# Antibody variants against a RelE/ParE family toxin

The target is a type II toxin-antitoxin system RelE/ParE family toxin from Alteromonas.

Target sequence: MRFILSIRPEAEEDIKDAYSYYQQCQTGLGNDFIASVESALINITENPEIYQKVYRDFRRVLIGHFPFGVFYKMFGNKVLVFAVMHTSRAPRTWQKRS

Starting antibody Fv, with heavy (HC) and light (LC) chains each numbered sequentially: VH: EVQLVQSGAEVKKPGSSVKVSCKASGYIFFVSTISWVRQAPGQGLEWMGEIIGIISITYYAQKFQGRVTITADESTSTAYMELSSLRSEDTAVYYCARLIQYNGKRREYWGQGTLVTVSS VL: NFMLTQPHSVSESPGKTVTISCTRSSGSILGKHLQWYQQRPGSAPTTVIYRGSNRPSGVPDRFSGSIDSSSNSASLTISGLKTEDEADYYCQSLESNTNVLVFGGGTKLTVL

Structure prediction before any mutation:
């Protein structure tokens, strides 16, 4: 089954904020972050049902090499990404975006 | 599998502009960095710039700064490169590509190329 | 700003081994973004080595990449040469301070 991926504006901003942070830490590190986000999003669209639910119908995929999670829901053949947040953030910060 | 499909060849006069499109198919376009590379006849590869689609950040080679504009349209999975003030030395094949590979999955990472000919 | 220098051409017989060098003029070649491309006549380039020494799936294991930090150079080695390996080969590296990618001048490999 082919899944249609959609990313909420808030999640796009999350990605941009993390990119900016990592680029200020070290030039090129933000590009590594973007590549890890890409890998996670591809994995979600290939097999969105295999990743653990972390709250109600919300699922999370950990981003390789970075302490971030991609938070998403499924609606039939659609996958909606609503947050990309540091794993240390309080759960309520992404739960309220549902 | 993933493909980058470019717009067709163009013939342009000096002083004009060209806009080449690059459509991603079978792929989540906006999560990728798309680069533009050109190759003059019999010459090597020359990087022009790139866009990180999901966050709309662009980088340009200094040689082309001020003449090149790279954009992306997430809704159509299409990147664009516009080169202005064309000269005869801009005659080349223009490629869109994903130039930095972070994993071992083999995919078609280069478009087929677009020949732009600048002549009077 | 830096340059990547490659030999203009190399040639070798089928079944033999060839090594193509790529020397960086300034800044370290030790990098996560060192790649090698093969371009056959009339075709777009394809990746044969990424991140210095890794092969994408489908690239024969007779292709290998290495980095020599003492000479600030990378090498693409092709063993068991086949006539189908006749192509132009380009190295690529990143200027990390500006995110500018730089290509080497290219090497024409002839298999005689």
């Amino acid at each position: 089954m082919r899944f249609i991926l959609s990313i909420r504006p808030e999640a796009e901003e999350d990605i941009k904020d993390a990119y900016s942070y990592y680029q200020q830490c070290q030039t090129g590190l933000g590009n590594d972050f973007i590549a890890s986000v890409e890998s996670a999003l591809i994995n979600i669209t290939e097999n969105p049902e295999i990743y653990q639910k972390v709250y109600r119908d919300f699922r999370r995929v950990l981003i390789g090499h970075f302490p971030f999670g991609v938070f998403y829901k499924m609606f039939g053949n659609k996958v909606l990404v609503f947050a990309v947040m540091h794993t240390s953030r309080a759960p309520r910060t992404w739960q309220k975006r549902s | 599998e993933v493909q980058l499909v470019q717009s067709g060849a163009e013939v342009k006069k000096p002083g004009s502009s060209v806009k080449v499109s690059c459509k991603a198919s079978g792929y989540i376009f906006f999560v990728s960095t798309i680069s533009w590379v050109r190759q003059a006849p019999g010459q090597g590869l020359e990087w022009m710039g790139e866009i990180i689609g999901i966050i709309s950040i662009t980088y340009y080679a200094q040689k082309f700064q001020g003449r090149v504009t790279i954009t992306a349209d997430e809704s159509t999975s299409t990147a664009y490169m516009e080169l202005s003030s064309l000269r005869s030395e801009d005659t080349a094949v223009y490629y869109c590509a994903r130039l930095i590979q972070y994993n071992g999955k083999r995919r078609e990472y280069w478009g087929q190329g677009t020949l732009v000919t600048v002549s009077s | 700003n830096f340059m990547l220098t490659q030999p203009h051409s190399v040639s070798e017989s089928p079944g033999k081994t060839v090594t193509i060098s790529c020397t960086r003029s300034s800044g370290s070649i030790l990098g996560k973004h060192l790649q090698w491309y093969q371009q056959r006549p009339g075709s777009a380039p394809t990746t044969v080595i990424y991140r210095g020494s890794n092969r994408p799936s489908g690239v024969p294991d007779r292709f290998s990449g290495s980095i020599d930090s003492s000479s600030n150079s990378a090498s693409l080695t092709i063993s068991g040469l086949k006539t189908e390996d006749e192509a132009d080969y380009y190295c690529q590296s990143l200027e990390s301070n500006t995110n500018v990618l730089v290509f080497g001048g290219g090497t024409k490999l002839t298999v005689l």

All structures and changes in binding are computed predictions, unconfirmed by measurement.

## Trial 1: HC Y27W/Y59F

HC Y27 in CDR-H1 has no steady target contact, while HC Y59 in CDR-H2 hydrogen-bonds to target Y19. Is HC Y27W/Y59F predicted to bind less well than the starting design?

No, about as well, so the start remains the current lead. HC W27 lies against target I42, T45 and E46, but HC F59 only grazes target Y19, and HC I52 loses it. Gain and loss may cancel.

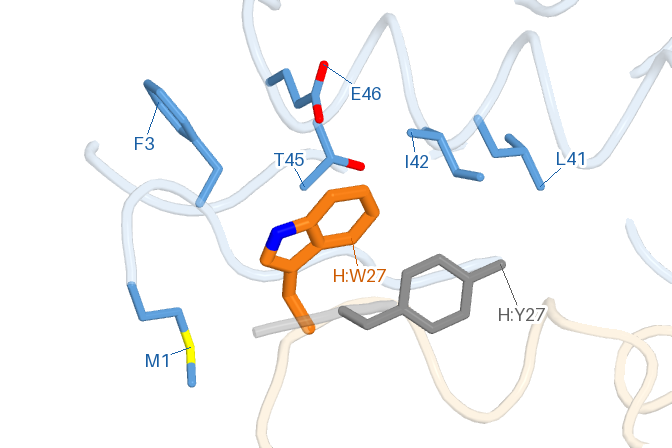
HC Y27W near target I42, T45 and E46, with the old binder overlaid on the new pose (old side chain gray, new orange, target blue). Dashes in these pictures mark polar contacts in a single prediction; the discussion ignores those that don't recur across predictions.

## Trial 2: HC I52A

HC I52 in CDR-H2 rests against target Y19 and I34. How should HC I52A rank against the current lead?

Below it in predicted binding. The modelled complex is too uncertain to describe, though alanine is plausibly too short to cover this hydrophobic patch.

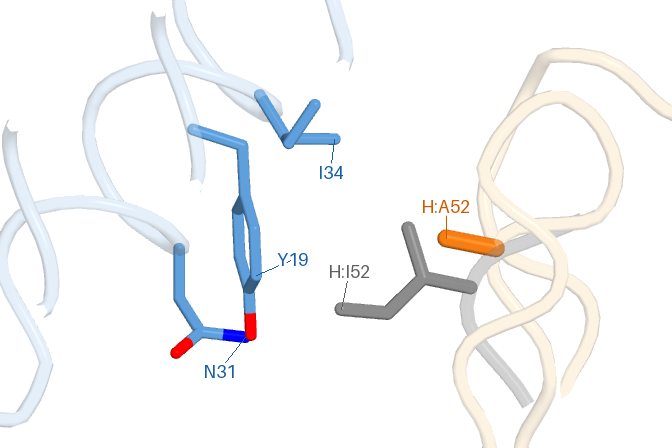
HC I52A with target Y19, N31 and I34.

## Trial 3: HC I52V

The same isoleucine, touching target Y19 and I34, becomes valine. Would HC I52V count as an affinity-maturing edit?

No, predicted affinity stays flat. HC V52 keeps only target I34, while HC I54 picks up target V37. Given the alanine result, a branched hydrophobic side chain seems to be what matters.

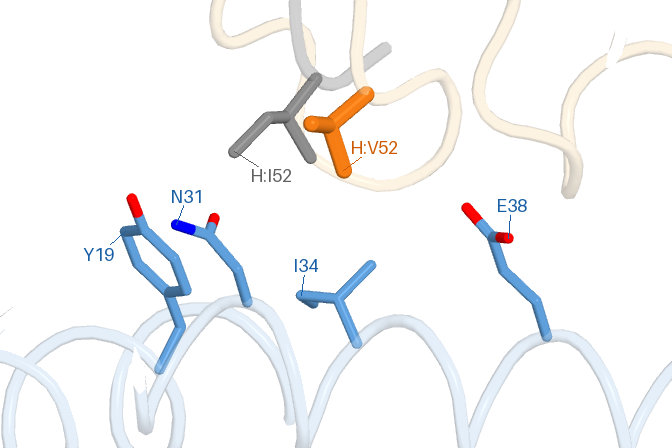
HC I52V with target Y19, I34 and E38.

## Trial 4: HC Y102S

HC Y102 in CDR-H3 leans on target A35. Which word fits the predicted binding of HC Y102S: stronger or weaker?

Neither; it is about equal. Serine still touches target A35 and hydrogen-bonds to its backbone, suggesting that the ring adds little in this arrangement.

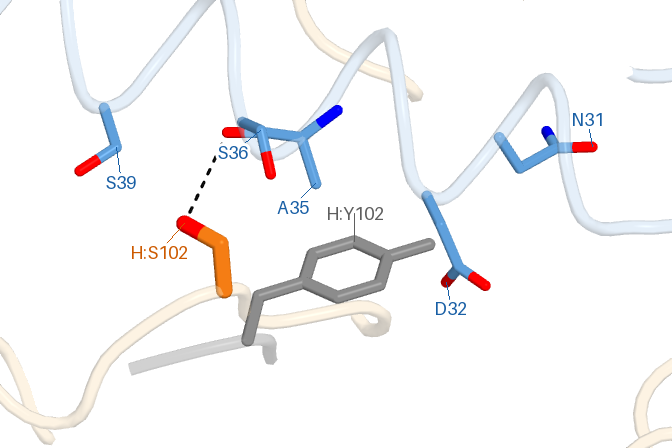
HC Y102S with target A35, S36 and S39.

## Trial 5: HC I54L/Y102L

HC I54 in CDR-H2 contacts target I15, and HC Y102 contacts target A35. Is HC I54L/Y102L a gain-of-affinity change?

No, computed affinity is essentially unchanged. HC L54 meets target I34 and V37 instead, and HC L102 covers target A35 and S36. One set of nonpolar contacts apparently replaces another.

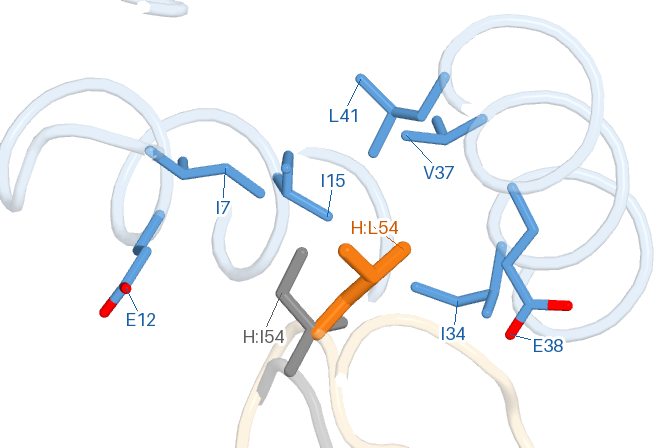
HC I54L with target I15, I34 and V37.

## Trial 6: LC N97Y/N99Y

In CDR-L3, LC N97 brushes target T27 and LC N99 hydrogen-bonds to target N31. Is LC N97Y/N99Y expected to bind less well than the current lead?

No, about as well. LC Y97 still only skims target T27, and LC Y99 trades the hydrogen bond for packing against target N31. The rings seem to offer no advantage on this polar patch.

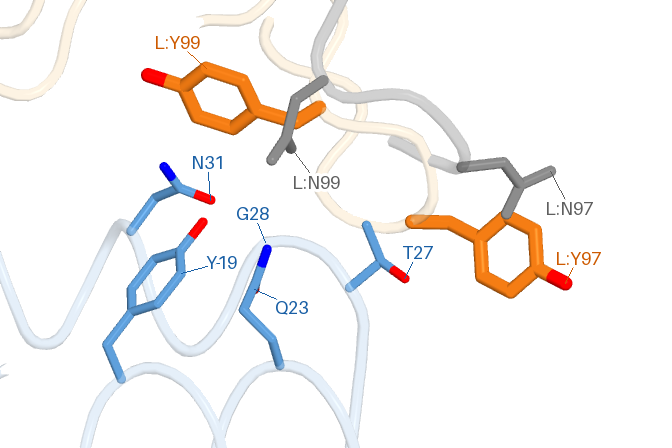
LC N97Y/N99Y with target T27, G28 and N31.

## Trial 7: HC I55Q

HC I55 in CDR-H2 sits against target I15, K16 and Y19. Where should HC I55Q rank beside the current lead?

Lower in predicted binding. Glutamine hydrogen-bonds to target S20 but gives up the old packing, and HC I52 loses target I34. Although HC F30 and I54 gain contacts, a polar group probably cannot repay the lost hydrophobic burial.

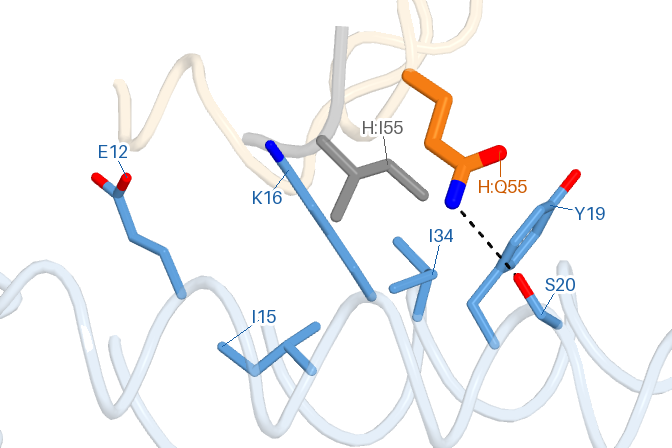
HC I55Q with target I15, K16, Y19 and S20.

## Trial 8: HC S32G

HC S32 in CDR-H1 hydrogen-bonds to target E38. Would HC S32G be considered affinity-maturing?

Yes, predicted affinity rises greatly, and this variant becomes the current lead. Glycine itself hardly reaches target I34 and E38, but HC Y102 moves from target A35 to I42 and N43, and HC Y27 gains target R2. Removing the side chain may let neighbouring loops settle better against the helix, outweighing the serine's hydrogen bond.

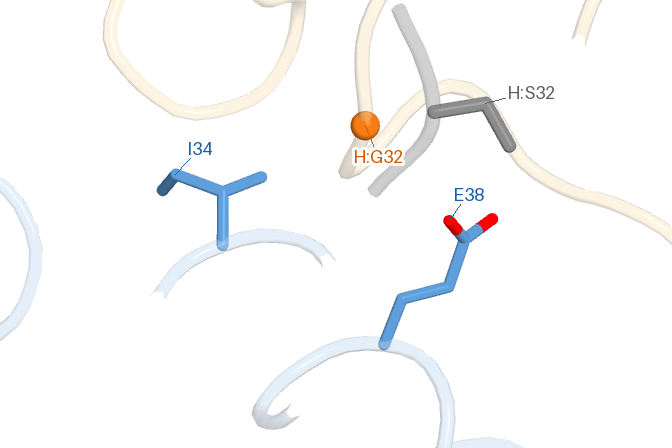
HC S32G with target I34 and E38.

## Trial 9: HC Y59F/I100V

HC Y59 hydrogen-bonds to target Y19, and HC I100 in CDR-H3 presses against target E38. Is predicted binding stronger or weaker with HC Y59F/I100V?

Weaker. Both smaller residues keep only glancing contact, and HC Y27 and Y102 lose target R2 and N43, respectively. HC Y59F also appears in the neutral first trial, which may implicate the valine, but neither edit is tested alone.

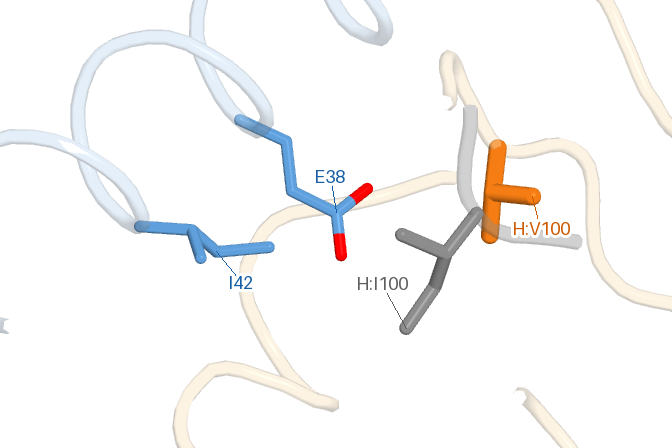
HC I100V with target E38 and I42.

## Trial 10: HC Y27H/I54N/R98H

HC Y27 now touches target R2 and hydrogen-bonds to target T45. HC I54 contacts target I7, E12 and I15, and HC R98 in CDR-H3 forms a salt bridge with target E38. Does HC Y27H/I54N/R98H bring a gain in affinity?

No, predicted affinity falls sharply. The pose shifts, neither histidine holds a steady contact, HC N54 lies against target E38, and HC I55 loses target K16 and Y19. Asparagine probably suits the hydrophobic patch poorly, though any of the edits could contribute.

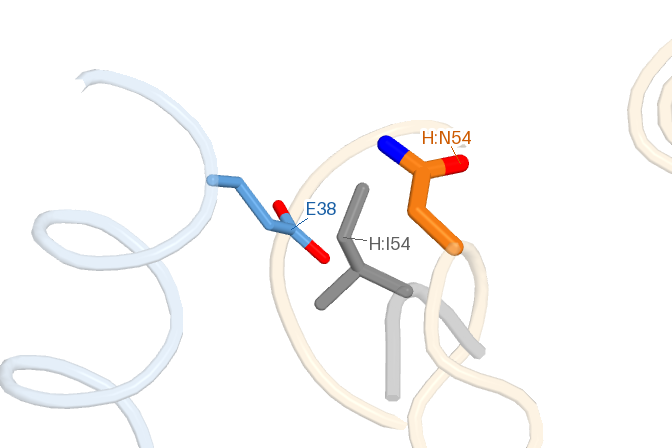
HC I54N with target E38, the old binder overlaid on the new pose.

## Trial 11: LC E95S/S96D

In CDR-L3, LC E95 makes no lasting target contact, and LC S96 has a backbone hydrogen bond to target T27. Is LC E95S/S96D predicted to bind less well than the current lead?

No, better, and both edits carry forward. LC D96 keeps the backbone bond, while LC S95 grazes target T27. LC L94 now meets that threonine, HC E50 hydrogen-bonds to target N31, and HC Y102 reaches target E46. The pair may work indirectly by reseating the loop.

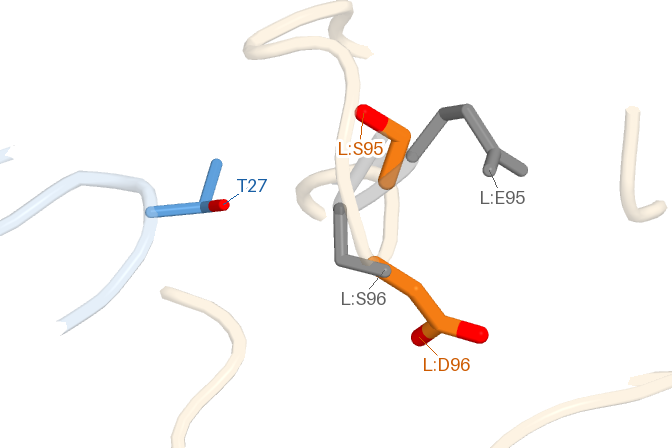
LC E95S/S96D with target T27.

## Trial 12: HC F30I/G53L and LC L30D

HC F30 (CDR-H1), HC G53 (CDR-H2) and LC L30 (CDR-L1) all lack steady target contacts in the current lead. How should HC F30I/G53L with LC L30D rank against it?

Above it in predicted binding, so all three edits are kept. Only HC I30 touches the target, at I7, while nearby HC I28 gains target L5 and T45. Better hydrophobic packing along this strand may outweigh losses that include the HC R98 salt bridge and HC E50 hydrogen bond, but no single edit can be credited.

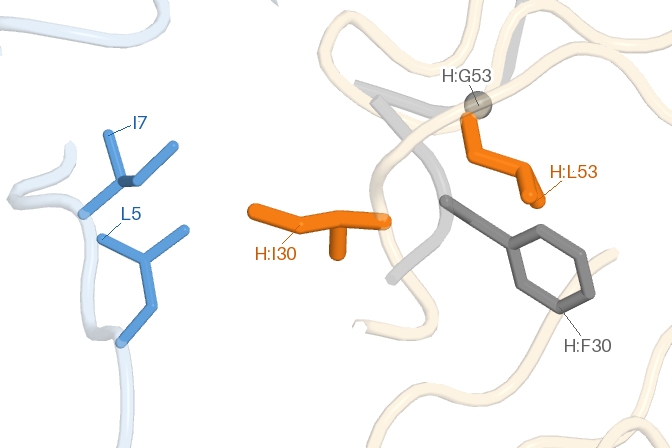
HC F30I/G53L with target L5 and I7.

## Trial 13: HC I54Y and LC N99S

HC I54 nestles among target I7, I15 and I34, and LC N99 hydrogen-bonds to target N31. Would HC I54Y with LC N99S mature affinity?

No, it severely erodes predicted affinity. The tyrosine adds target V37, E38 and L41 and a hydrogen bond to the target I34 backbone, while LC S99 bonds to target Q23. However, HC I55 loses target Y19 and I34. The bulky ring may displace its neighbour, although the LC edit could share responsibility.

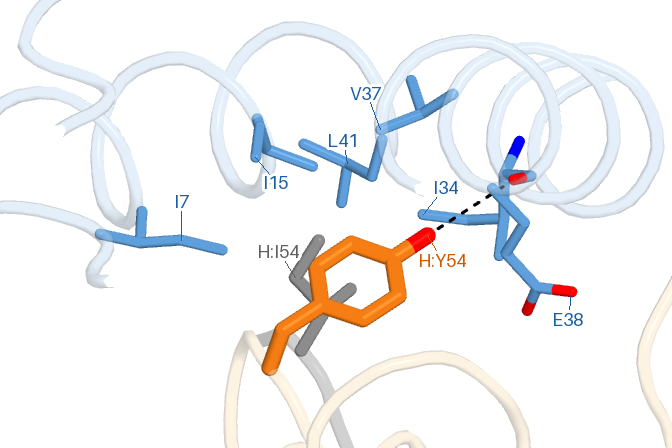
HC I54Y with target I7, I15, I34, V37, E38 and L41.

## Trial 14: HC I55T/Y59L and LC D96L

HC I55 contacts target I15, K16, Y19 and I34. HC Y59 packs and hydrogen-bonds with target Y19, and LC D96 has a backbone bond to target T27. Is modelled binding stronger or weaker for HC I55T/Y59L with LC D96L?

Weaker. HC T55 retains only target I15 and K16, with a backbone bond to the latter, and HC L59 loses contact. LC L96 keeps its bond and adds packing there. Reduced coverage of target Y19 is a likely cause.

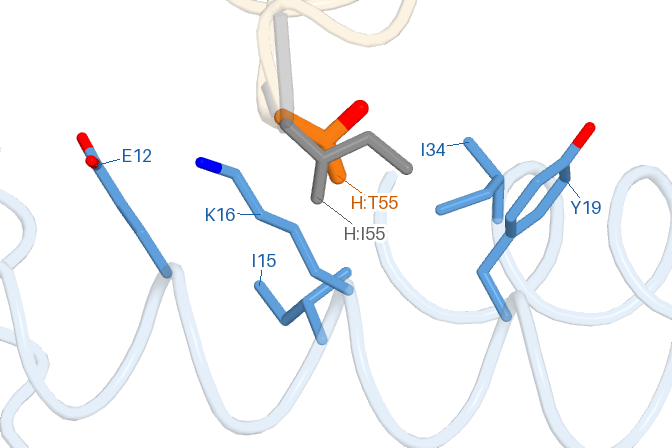
HC I55T with target I15, K16, Y19 and I34.

## Trial 15: HC Q101G/Y102P and LC S53T

In CDR-H3, HC Q101 touches target A35, and HC Y102 spans target S39, I42 and N43, hydrogen-bonding to the last. LC S53 in CDR-L2 has no steady contact. Is HC Q101G/Y102P with LC S53T a gain-of-affinity change?

No, it reduces predicted affinity. HC P102 reaches only target A35, HC G101 and LC T53 hold no contact, and HC N103 loses its backbone bond to target S39. Glycine and proline together probably reshape the loop unfavourably.

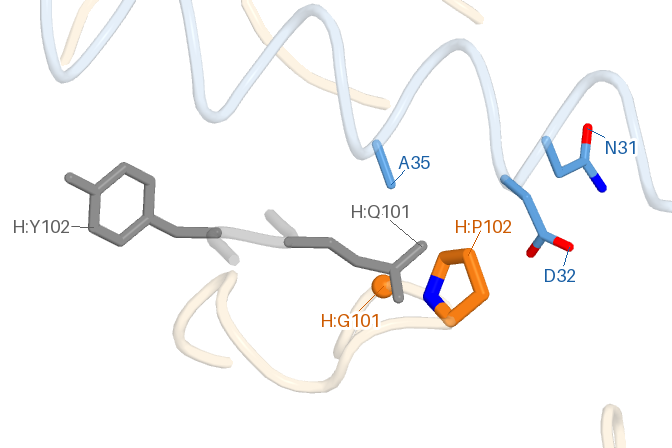
HC Q101G/Y102P with target N31, D32 and A35, the old binder overlaid on the new pose.

## Trial 16: LC H33Q

LC H33 in CDR-L1 lightly touches target T27 and G28. Is LC H33Q predicted to bind less well than the current lead?

No, about equally well. Glutamine just brushes target G28, and LC N99 loses its hydrogen bond to target N31. Neither the histidine nor that bond appears essential.

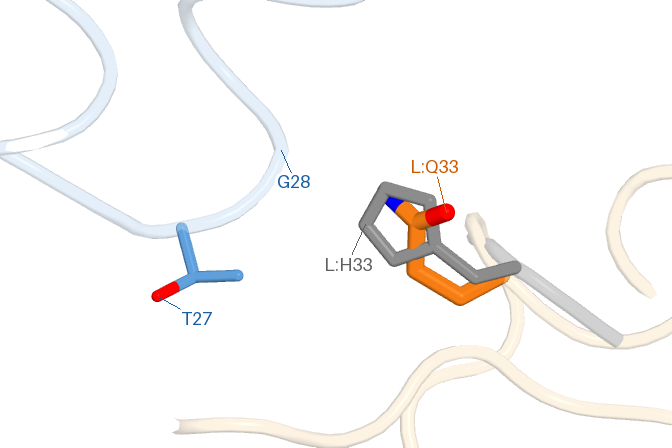
LC H33Q with target T27 and G28.

## Trial 17: HC Y102H

HC Y102 lies along target S39, I42 and N43, with a hydrogen bond to the asparagine. How should HC Y102H rank against the current lead?

Level in predicted binding, so tyrosine stays. Histidine keeps the bond and the packing against target S39 and I42, while HC N103 gains hydrogen bonds and HC I54 loses target I34. A smaller polar ring seems to do the same job.

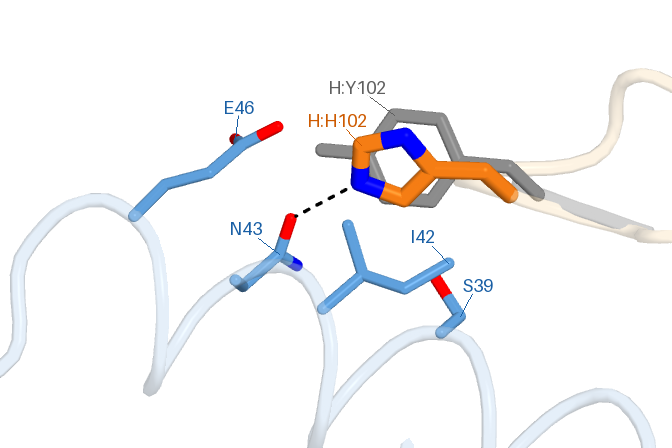
HC Y102H with target S39, I42, N43 and E46.

## The final design: HC F30I/S32G/G53L and LC L30D/E95S/S96D

The best design overall is the trial 12 variant, which includes the edits from trials 8 and 11. It is predicted to bind far better than the start, and its interface is modelled with confidence.

Final sequence: VH: EVQLVQSGAEVKKPGSSVKVSCKASGYIFIVGTISWVRQAPGQGLEWMGEIILIISITYYAQKFQGRVTITADESTSTAYMELSSLRSEDTAVYYCARLIQYNGKRREYWGQGTLVTVSS VL: NFMLTQPHSVSESPGKTVTISCTRSSGSIDGKHLQWYQQRPGSAPTTVIYRGSNRPSGVPDRFSGSIDSSSNSASLTISGLKTEDEADYYCQSLSDNTNVLVFGGGTKLTVL

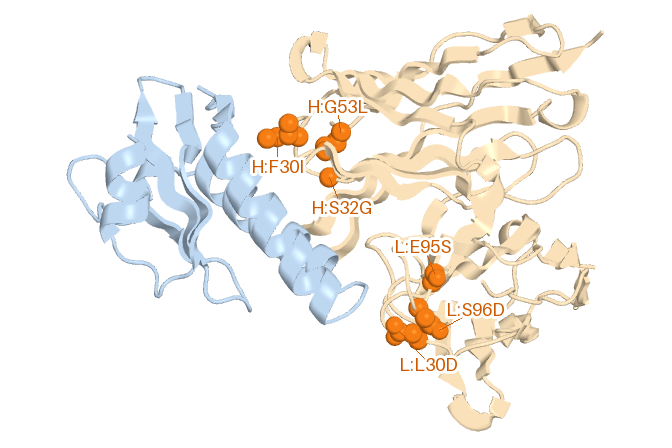
The final complex, with the target pale blue, the binder pale orange and side chains that differ from the start as orange spheres.

## What this target wants from a binder

The predictions favour medium-sized, branched hydrophobic side chains at HC 52, 54 and 55, covering target I7, I15, Y19 and I34, with HC Y59 supporting them at target Y19. HC I28 and I30 extend this surface to target L5 and I7. At HC 32, glycine is strongly preferred to serine, and in the final model its backbone hydrogen-bonds to target E38.

With that glycine present, tyrosine or histidine at HC 102 suits target S39, I42 and N43. Near target T27, the predictions favour LC S95 and D96 as a pair.

They argue against alanine at HC 52 and polar residues at HC 55. Less certainly, because these edits come in combinations, they also disfavour asparagine or tyrosine at HC 54, valine at HC 100, and glycine with proline at HC 101 and 102. Extra contacts or hydrogen bonds do not appear to make up for disturbing the hydrophobic centre.